Side-chain edits in a nanobody directed at an actinomycete aminotransferase

The starting design was a 121-residue nanobody, modelled with all three complementarity-determining regions (CDRs) against an aminotransferase class I/class II large domain-containing protein from Actinomycetes. All structures and effects on binding described here were computed, not measured in a laboratory.

Target sequence: MDAGAVRAAADRVRASGRRPRALYVVPDFANPSGTSMPLSARHELLAAAVEQDLYVLEDNPYGLFARTAQRVPTLKRLDEHRRVVYLGSFAKTCFPGARVGYAIADQPVVAPDGSVTLLADQLSKIKSMTTVNTSPLAQAVVGGMLVTYGCRLRVLNEERIRRYRERLDALLAALGRCFGGDPGYVWNVPGGGFFLVLTVPFVADEAALTRSARDHGVLWTPMSYFYAGAGGDRQIRLSCSYLEVDEIDEGVRRLRGFTRDA

Starting design: QVQLQESGGGLVQPGGSLRLSCAASGFTFSNSPMSWVRQAPGEGREWVSVILPSGTPLYYVDSVKGRFTIARDNVKNTLYLLMDSLKSDDTAVYYCAKLNMMILYSPPKYWGQGTQVTVSS

The predicted pose of the binder on its target:
């Protein structure tokens, strides 16, 4: 997402008689492409948010699962104008089904009496006045884990991070073995997360997916599903979450078998 | 959270028909491939049929081809299995399952509670 696209989208919203208020973005390892916003694009996005008077809702569901130690700072860390509300979840980092999350919102809010508070304080007040249930048991489990590990999520999740890294590495290695040296097949190498995109020399539509699954026992996702209009016709999304390394290797071999018949 | 609830099972005579339904919630149903899986007494689980998000049937196990039809209603978030010409060998618990996308190697993580189909004279 670039500053021009943000500006154009905001202008379209204004032309419809509405007021754009916020931009939602997943900067790291986003579904479907597994791509991350480079540092320059992050700075440009923040500048566009100031220009267009937008809040930025930064969601980071995959960011902890990097393949390497090298990291690009979050939008929240780069934010010099308190535009970013950072959204976090413990579902992937503590246990499945926790359904507990958090927001980091340090924006100043001027009350009617002229006093200044934080947006996080206002969100806390709103939550306390609502009937939305947050599971006390789930909160207690998450709290206990955080206390045990001194709030260091990377330490707490070391094994999970290693397992997902192994799975993504296995997918990349299998693609290299099965498709290396074939110029019709090109894939990105994501810095982390669970997804990548394979570009193929055939139209990757529902008919192709049907043959792949029926005749070769391998499912994938047409990238065209993620476009509002045209795009992604010769691209597929592959995912390595929930698969063991030997299953990933077999899946890529099945995919290669399908592509030879295509 | 993903929820799948099967219904429509029962006792039926050989040659009879049943329609199974599975109400789905907690995920974007219209974007997910779905399946029916059955487990006969003392047997492992067997894939019965698979349907793509578009509603195109993808797979039927040979023993049910021509007799069973998988269908879905993406407006009502409901998966169906229309079973005709039932045989005693079709007696099983039938499960609705949400497929994990991409690679068909692992059992699905998300299953319903199952509905019993008994074909008996």
């Amino acid at each position: 997402m670039d500053a021009g696209a943000v500006r154009a989208a905001a202008d379209r919203v204004r032309a419809s008689g509405r007021r754009p208020r916020a931009l939602y973005v997943v900067p790291d390892f986003a579904n479907p492409s597994g791509t991350s916003m480079p540092l320059s694009a992050r700075h440009e996005l923040l500048a566009a948010a100031v220009e267009q008077d937008l809040y930025v809702l930064e969601d980071n569901p995959y960011g902890l699962f990097a393949r390497t130690a090298q990291r690009v700072p979050t939008l929240k860390r780069l934010d010099e104008h308190r535009r970013v509300v950072y959204l976090g979840s413990f579902a992937k980092t503590c246990f499945p089904g926790a359904r507990v999350g958090y927001a980091i919102a340090d924006q100043p809010v001027v009350a009617p009496d002229g006093s200044v508070t934080l947006l996080a304080d206002q969100l806390s007040k709103i939550k306390s006045m609502t009937t939305v249930n947050t599971s006390p048991l789930a909160q207690a489990v998450v709290g206990g884990m955080l206390v045990t590990y001194g709030c260091r999520l990377r330490v707490l999740n070391e094994e999970r991070i290693r397992r997902y890294r192994e799975r993504l590495d296995a997918l990349l290695a299998a693609l290299g073995r099965c498709f290396g040296g074939d110029p019709g097949y090109v894939w990105n190498v994501p810095g982390g997360g669970f997804f990548l995109v394979l570009t193929v020399p055939f139209v990757a539509d529902e008919a192709a997916l049907t043959r792949s699954a029926r005749d070769h026992g391998v499912l994938w996702t047409p990238m065209s599903y993620f476009y509002a209009g045209a795009g992604g016709d010769r691209q597929i999304r592959l995912s390595c979450s929930y698969l063991e390394v030997d299953e990933i290797d077999e899946g890529v071999r099945r995919l290669r078998g399908f592509t030879r018949d295509a | 959270q993903v929820q799948l609830q099967e219904s429509g099972g029962g006792l039926v005579q050989p040659g009879g028909s049943l329609r199974l339904s599975c109400a789905a919630s907690g995920f974007t149903f219209s974007n997910s491939p779905m399946s029916w899986v059955r487990q006969a007494p003392g047997e492992g689980r067997e894939w019965v049929s698979v349907i793509l998000p578009s509603g195109t049937p993808l797979y039927y196990v040979d023993s049910v081809k021509g007799r069973f039809t998988i269908a879905r209603d993406n407006v009502k978030n409901t998966l169906y299995l229309l079973m005709d010409s039932l045989k005693s060998d079709d007696t099983a618990v039938y499960y609705c399952a949400k497929l994990n996308m991409m690679i068909l190697y692992s059992p699905p993580k998300y299953w319903g509670q199952g509905t019993q189909v008994t074909v008996s004279s």

Residues are numbered sequentially along each chain, not by an antibody convention. The binder's Pro33 (CDR1), Leu52 (CDR2) and Leu104 (CDR3) gathered around Leu219 in a target loop, and Leu104 also met target Ala213 and Gly217. Binder Leu58 lay against Thr210 and Ala213 of a target helix, while binder Ser54 hydrogen-bonded to target Glu206. Each round edited the best binder so far, termed the template.

1. Editing Ile103 to Met and Tyr105 to Gln in CDR3 was predicted to weaken binding. Ile103 had only grazed target Glu247 and Gly251, and Tyr105 target Arg254. The edited binder could not be placed with confidence, so no new contacts could explain the loss. The starting design remained the template.

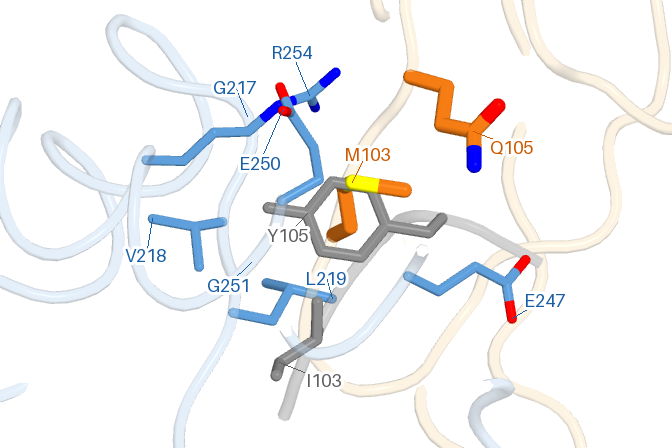
Ile103 to Met and Tyr105 to Gln near target Glu247, Gly251 and Arg254, with old side chains gray, new ones orange and target residues blue. In every panel, a dashed line is a polar contact in that particular model; the discussion ignores those that don't recur across predictions.

2. With Ile103 to Leu and Tyr105 to Trp, predicted binding improved. Where isoleucine had made glancing contact, Leu103 settled against target Glu247, Glu250 and Arg254, while Trp105, like the tyrosine, only brushed Arg254. Leucine branches farther from the backbone and may better fit the aliphatic stems of these charged helix residues, although neither edit was tested alone. Both entered the template.

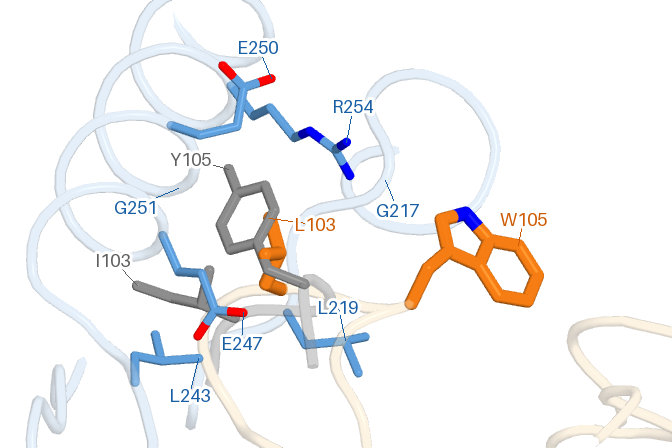
Ile103 to Leu and Tyr105 to Trp, with target Glu247, Glu250 and Arg254.

3. Leu58 to Tyr rendered the nanobody a far weaker binder in the prediction. This CDR2 leucine had rested on target Thr210, Ala213 and Arg214, with its backbone hydrogen-bonded to Arg214. The tyrosine variant had no reliable placement, suggesting that this helix face accommodated a compact aliphatic group better than a long aromatic one. Leu58 was retained.

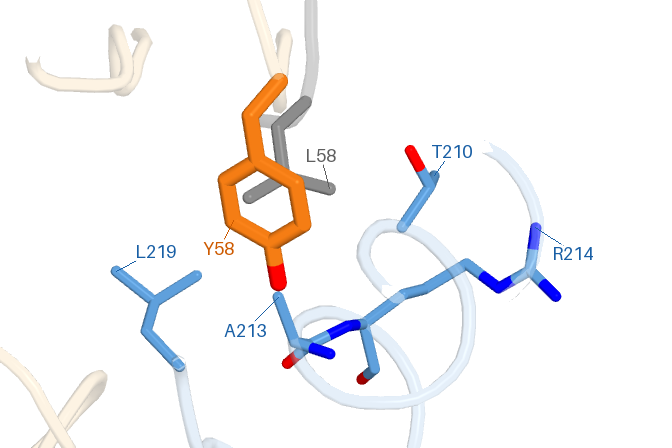
Leu58 to Tyr, with target Thr210, Ala213 and Arg214.

4. Pro57 to Leu together with Leu58 to Asp greatly weakened computed binding. Pro57 had lightly touched target Arg214, beside the helix contacts of Leu58, and the variant's position was uncertain. A charge on a site that favored leucine, or the loss of proline's rigidity, could have been responsible. Neither edit was kept.

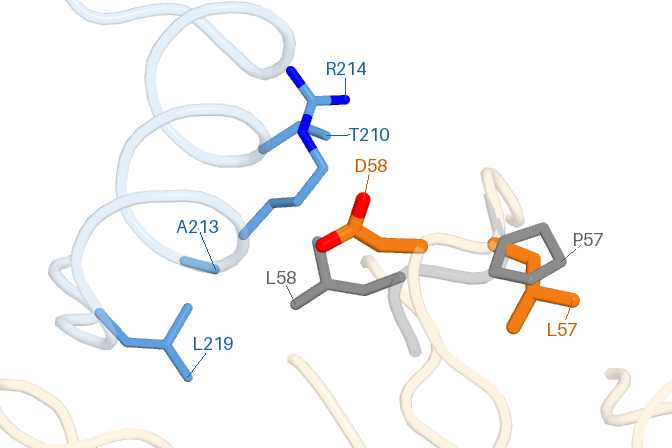
Pro57 to Leu and Leu58 to Asp, with target Thr210, Ala213 and Arg214.

5. When binder Asn31 was edited to Thr, predicted binding improved greatly. The CDR1 asparagine had lacked a steady partner, whereas threonine packed against target Tyr225 and Phe226. Its methyl group probably suited these rings better than a polar amide did. Although binder Met102 lost its contact with target Leu243, Thr31 joined the template.

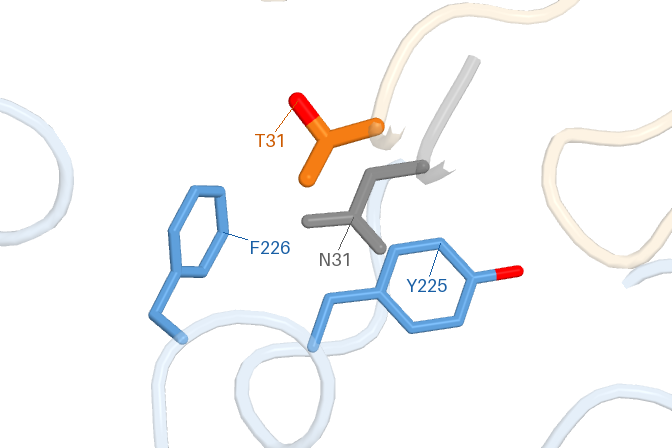
Asn31 to Thr, with target Tyr225 and Phe226.

6. Asn100 to Asp made the modelled binding less potent. In CDR3, Asn100 had skimmed target Leu219 and Leu243; aspartate skimmed Leu219 and Tyr242, and binder Met102 regained target Leu243. These small shifts did not explain the decline, though a charge near nonpolar residues may have been costly. The template was unchanged.

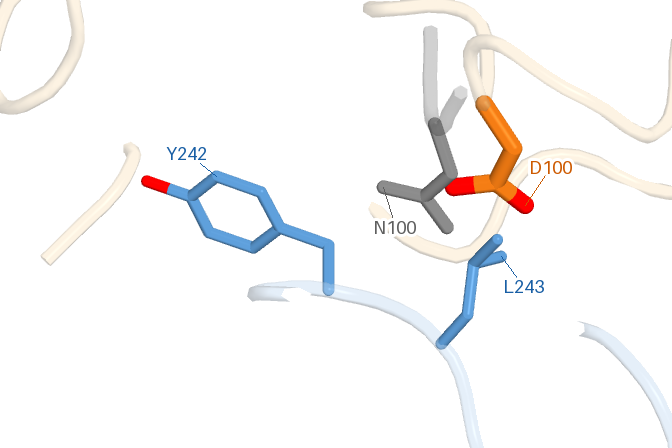
Asn100 to Asp, with target Tyr242 and Leu243.

7. Thr31 to Ala with Pro33 to Leu, both in CDR1, was predicted to weaken binding. Leu33 pressed on target Leu219, which proline had scarcely touched in the template, but Ala31 lost target Tyr225 and Phe226. The loss at the aromatic patch plausibly outweighed the gain, and both edits were dropped.

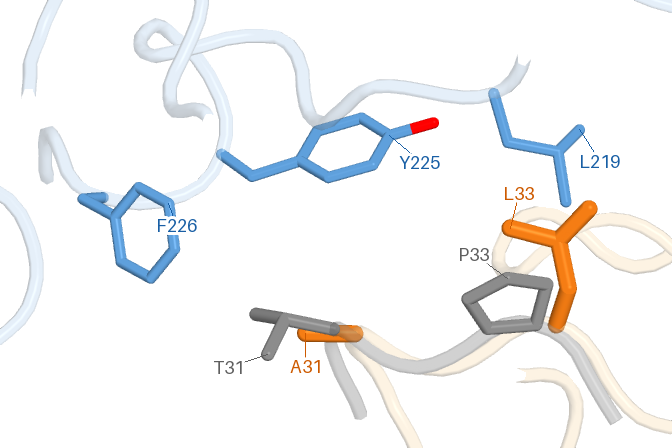
Thr31 to Ala and Pro33 to Leu, with target Leu219, Tyr225 and Phe226.

8. In the case of Trp105 to Lys, computed binding suffered severely. Neither the template's tryptophan nor the lysine held a steady target contact, and binder Met102 gained packing on target Leu243, so the contacts offered no explanation. An effect on the shape of CDR3 was possible. Trp105 stayed.

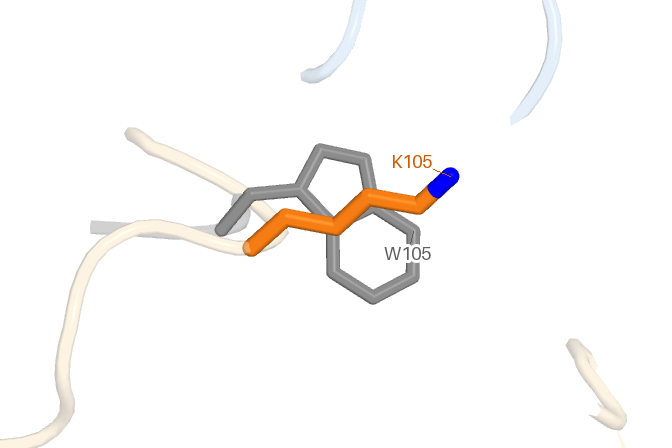
Trp105 to Lys, with no target residue near enough to be drawn.

9. Leu103 to Ala left the nanobody a weaker predicted binder. Leucine had covered target Glu247, Glu250, Gly251 and Arg254, whereas alanine only grazed Gly217 and Arg254. Binder Met101 gained a backbone hydrogen bond with target Leu219, and binder Met102 reached target Leu243, but these apparently could not replace the side chain's packing along the helix. Leu103 was kept.

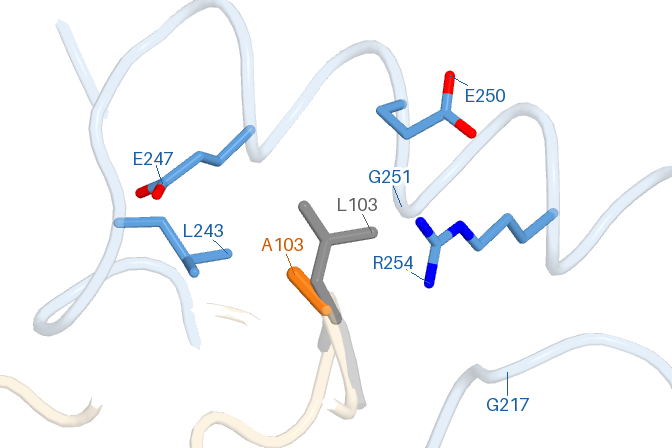
Leu103 to Ala, with target Glu247, Glu250, Gly251 and Arg254.

10. Met102 to Phe and Lys109 to Phe, both in CDR3, sharply weakened predicted binding. Met102 had nestled among target Leu238, Gly251 and Val252. Phe102 kept the backbone hydrogen bond with target Leu219 and met Leu171, Val218, Leu238, Leu243 and Gly251, while Phe109, like the lysine, lay on target Tyr242. New contacts also arose elsewhere, including a hydrogen bond from binder Tyr110 to target Tyr242. Lost contact was thus a poor explanation; crowding by the ring at 102 or removal of the charge at 109 may have mattered. The template stood.

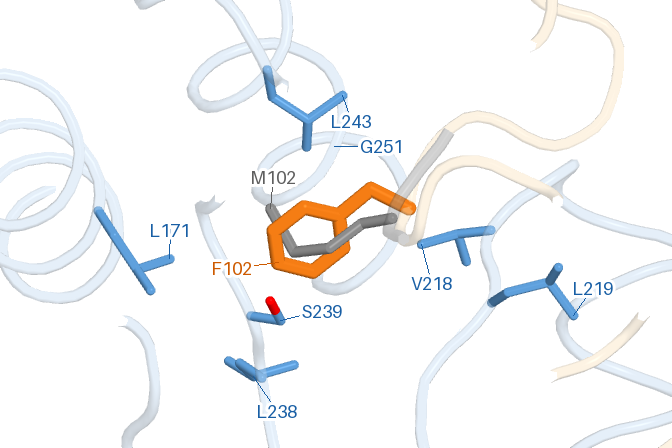
Met102 to Phe, with target Leu171, Val218, Leu238 and Leu243.

11. With Thr31 to Pro and Leu103 to Tyr, modelled binding suffered greatly. Pro31 gave up target Tyr225 and Phe226 for a faint contact with Thr221. Tyr103 retained target Glu250 and Arg254 but lost Glu247 and Gly251, perhaps because its flat ring followed the helix less closely. Packing had thinned at both sites, and neither edit was adopted.

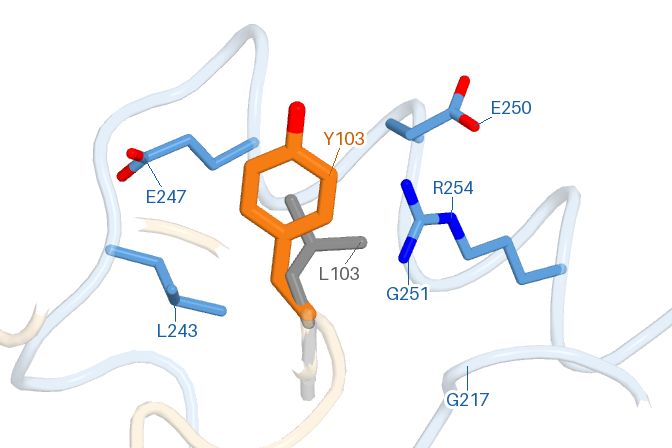
Leu103 to Tyr, with target Glu247, Glu250, Gly251 and Arg254.

12. Asn100 to Glu and Lys109 to Arg rendered the expected binding less potent. Unlike the loosely engaged asparagine, Glu100 packed against target Tyr242 and Leu243. Arg109 exchanged lysine's packing on Tyr242 for a hydrogen bond to its backbone and a salt bridge with target Glu247. However, binder Thr31 lost target Phe226, and binder Leu58 no longer lay on target Arg214, suggesting that the local gains shifted the nanobody unfavorably. Both edits were discarded.

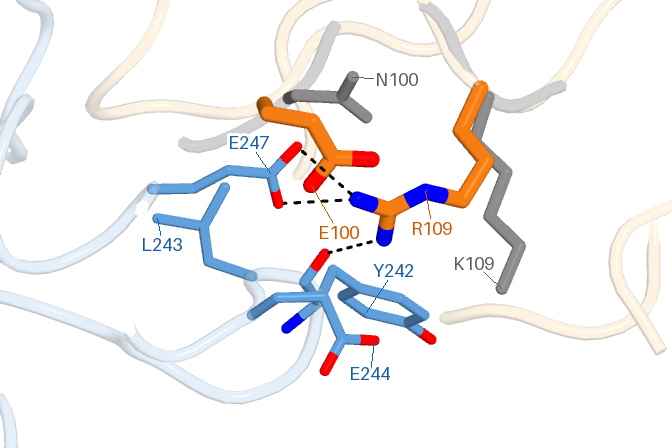
Asn100 to Glu and Lys109 to Arg near target Tyr242, Leu243 and Glu247, with the old binder laid onto the new pose.

13. Met102 to Ile with Ser106 to Gly was predicted to weaken binding severely. Met102 had supplied nonpolar packing and a backbone bond to target Leu219, while Ser106 had no steady partner. No dependable pose emerged for the variant. Isoleucine's branching next to the backbone, or glycine's flexibility, might have disturbed CDR3. The template was retained.

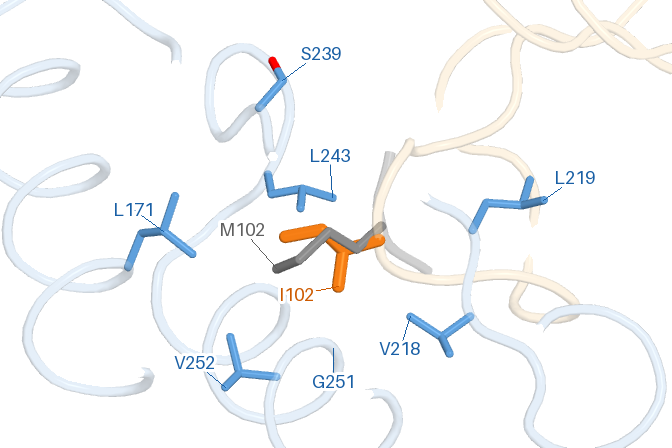
Met102 to Ile, with target Leu219, Gly251 and Val252.

14. As for Thr31 to Arg, computed binding suffered. Arginine kept target Phe226 but lost Tyr225, while binder Met102 picked up target Leu243. The long, charged side chain seemed to fit the aromatic pair less well than threonine, which remained.

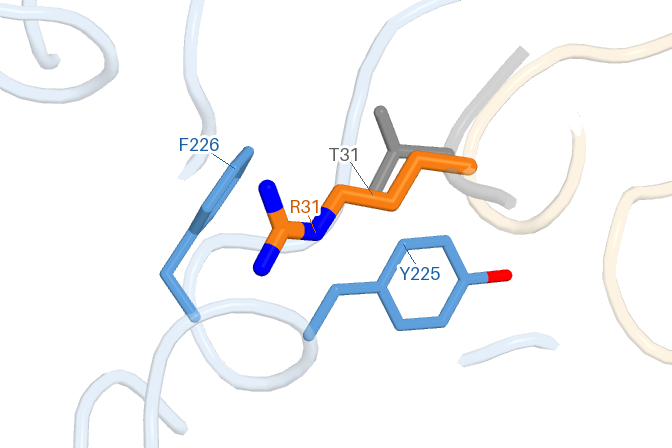
Thr31 to Arg, with target Tyr225 and Phe226.

15. Ser54 to Gly and Met102 to Leu rendered the nanobody a stronger predicted binder. The serine's hydrogen bond to target Glu206 gave way to bonds from the backbone of binder Gly54, Gly55 and Thr56, and binder Leu52 gained target Thr210. Glycine may have let CDR2 curl around the carboxylate. Leu102 preserved the backbone bond with target Leu219 and the packing on Gly251, trading Leu238 and Val252 for Leu243 and Ile248. The contributions could not be separated, and both edits were carried forward.

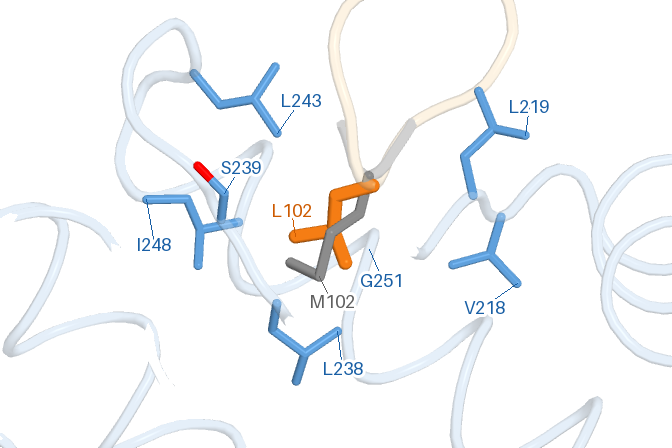
Met102 to Leu, with target Leu219, Leu243, Ile248 and Gly251.

The best design came from round 15 and combined Asn31 to Thr, Ser54 to Gly, Met102 to Leu, Ile103 to Leu and Tyr105 to Trp. It was predicted to bind far better than the starting design, through a confidently modelled interface.

Final design: QVQLQESGGGLVQPGGSLRLSCAASGFTFSTSPMSWVRQAPGEGREWVSVILPGGTPLYYVDSVKGRFTIARDNVKNTLYLLMDSLKSDDTAVYYCAKLNMLLLWSPPKYWGQGTQVTVSS

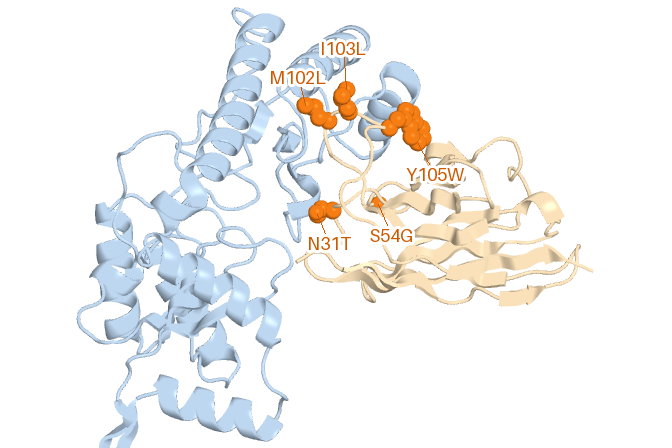
The final complex, with the target pale blue, the binder pale orange and side chains that differ from the start as orange spheres.

Against this target, the predictions favored an aliphatic CDR3 core held by backbone hydrogen bonds. Binder Leu102 and Leu104 bonded to target Leu219 and Gly217, respectively, while binder Leu103 lay along the target helix from Glu247 to Arg254. Around that core, they favored a compact threonine at binder position 31 against target Tyr225 and Phe226, leucine at 58 against target Thr210 and Ala213, and a glycine-rich CDR2 turn offering its backbone to target Glu206. Binder Lys109 and Tyr110 completed the interface at target Tyr242, and tryptophan was strongly preferred to lysine at 105 despite making little contact.

The predictions disfavored tyrosine at binder position 58, arginine at 31, aspartate at 100 and alanine at 103. Aromatic rings at 102 or 103, isoleucine at 102 and aspartate at 58 also fared poorly, though only paired edits tested them. Added contacts, even a salt bridge, did not ensure better predicted binding; the favored design kept all three CDRs seated together.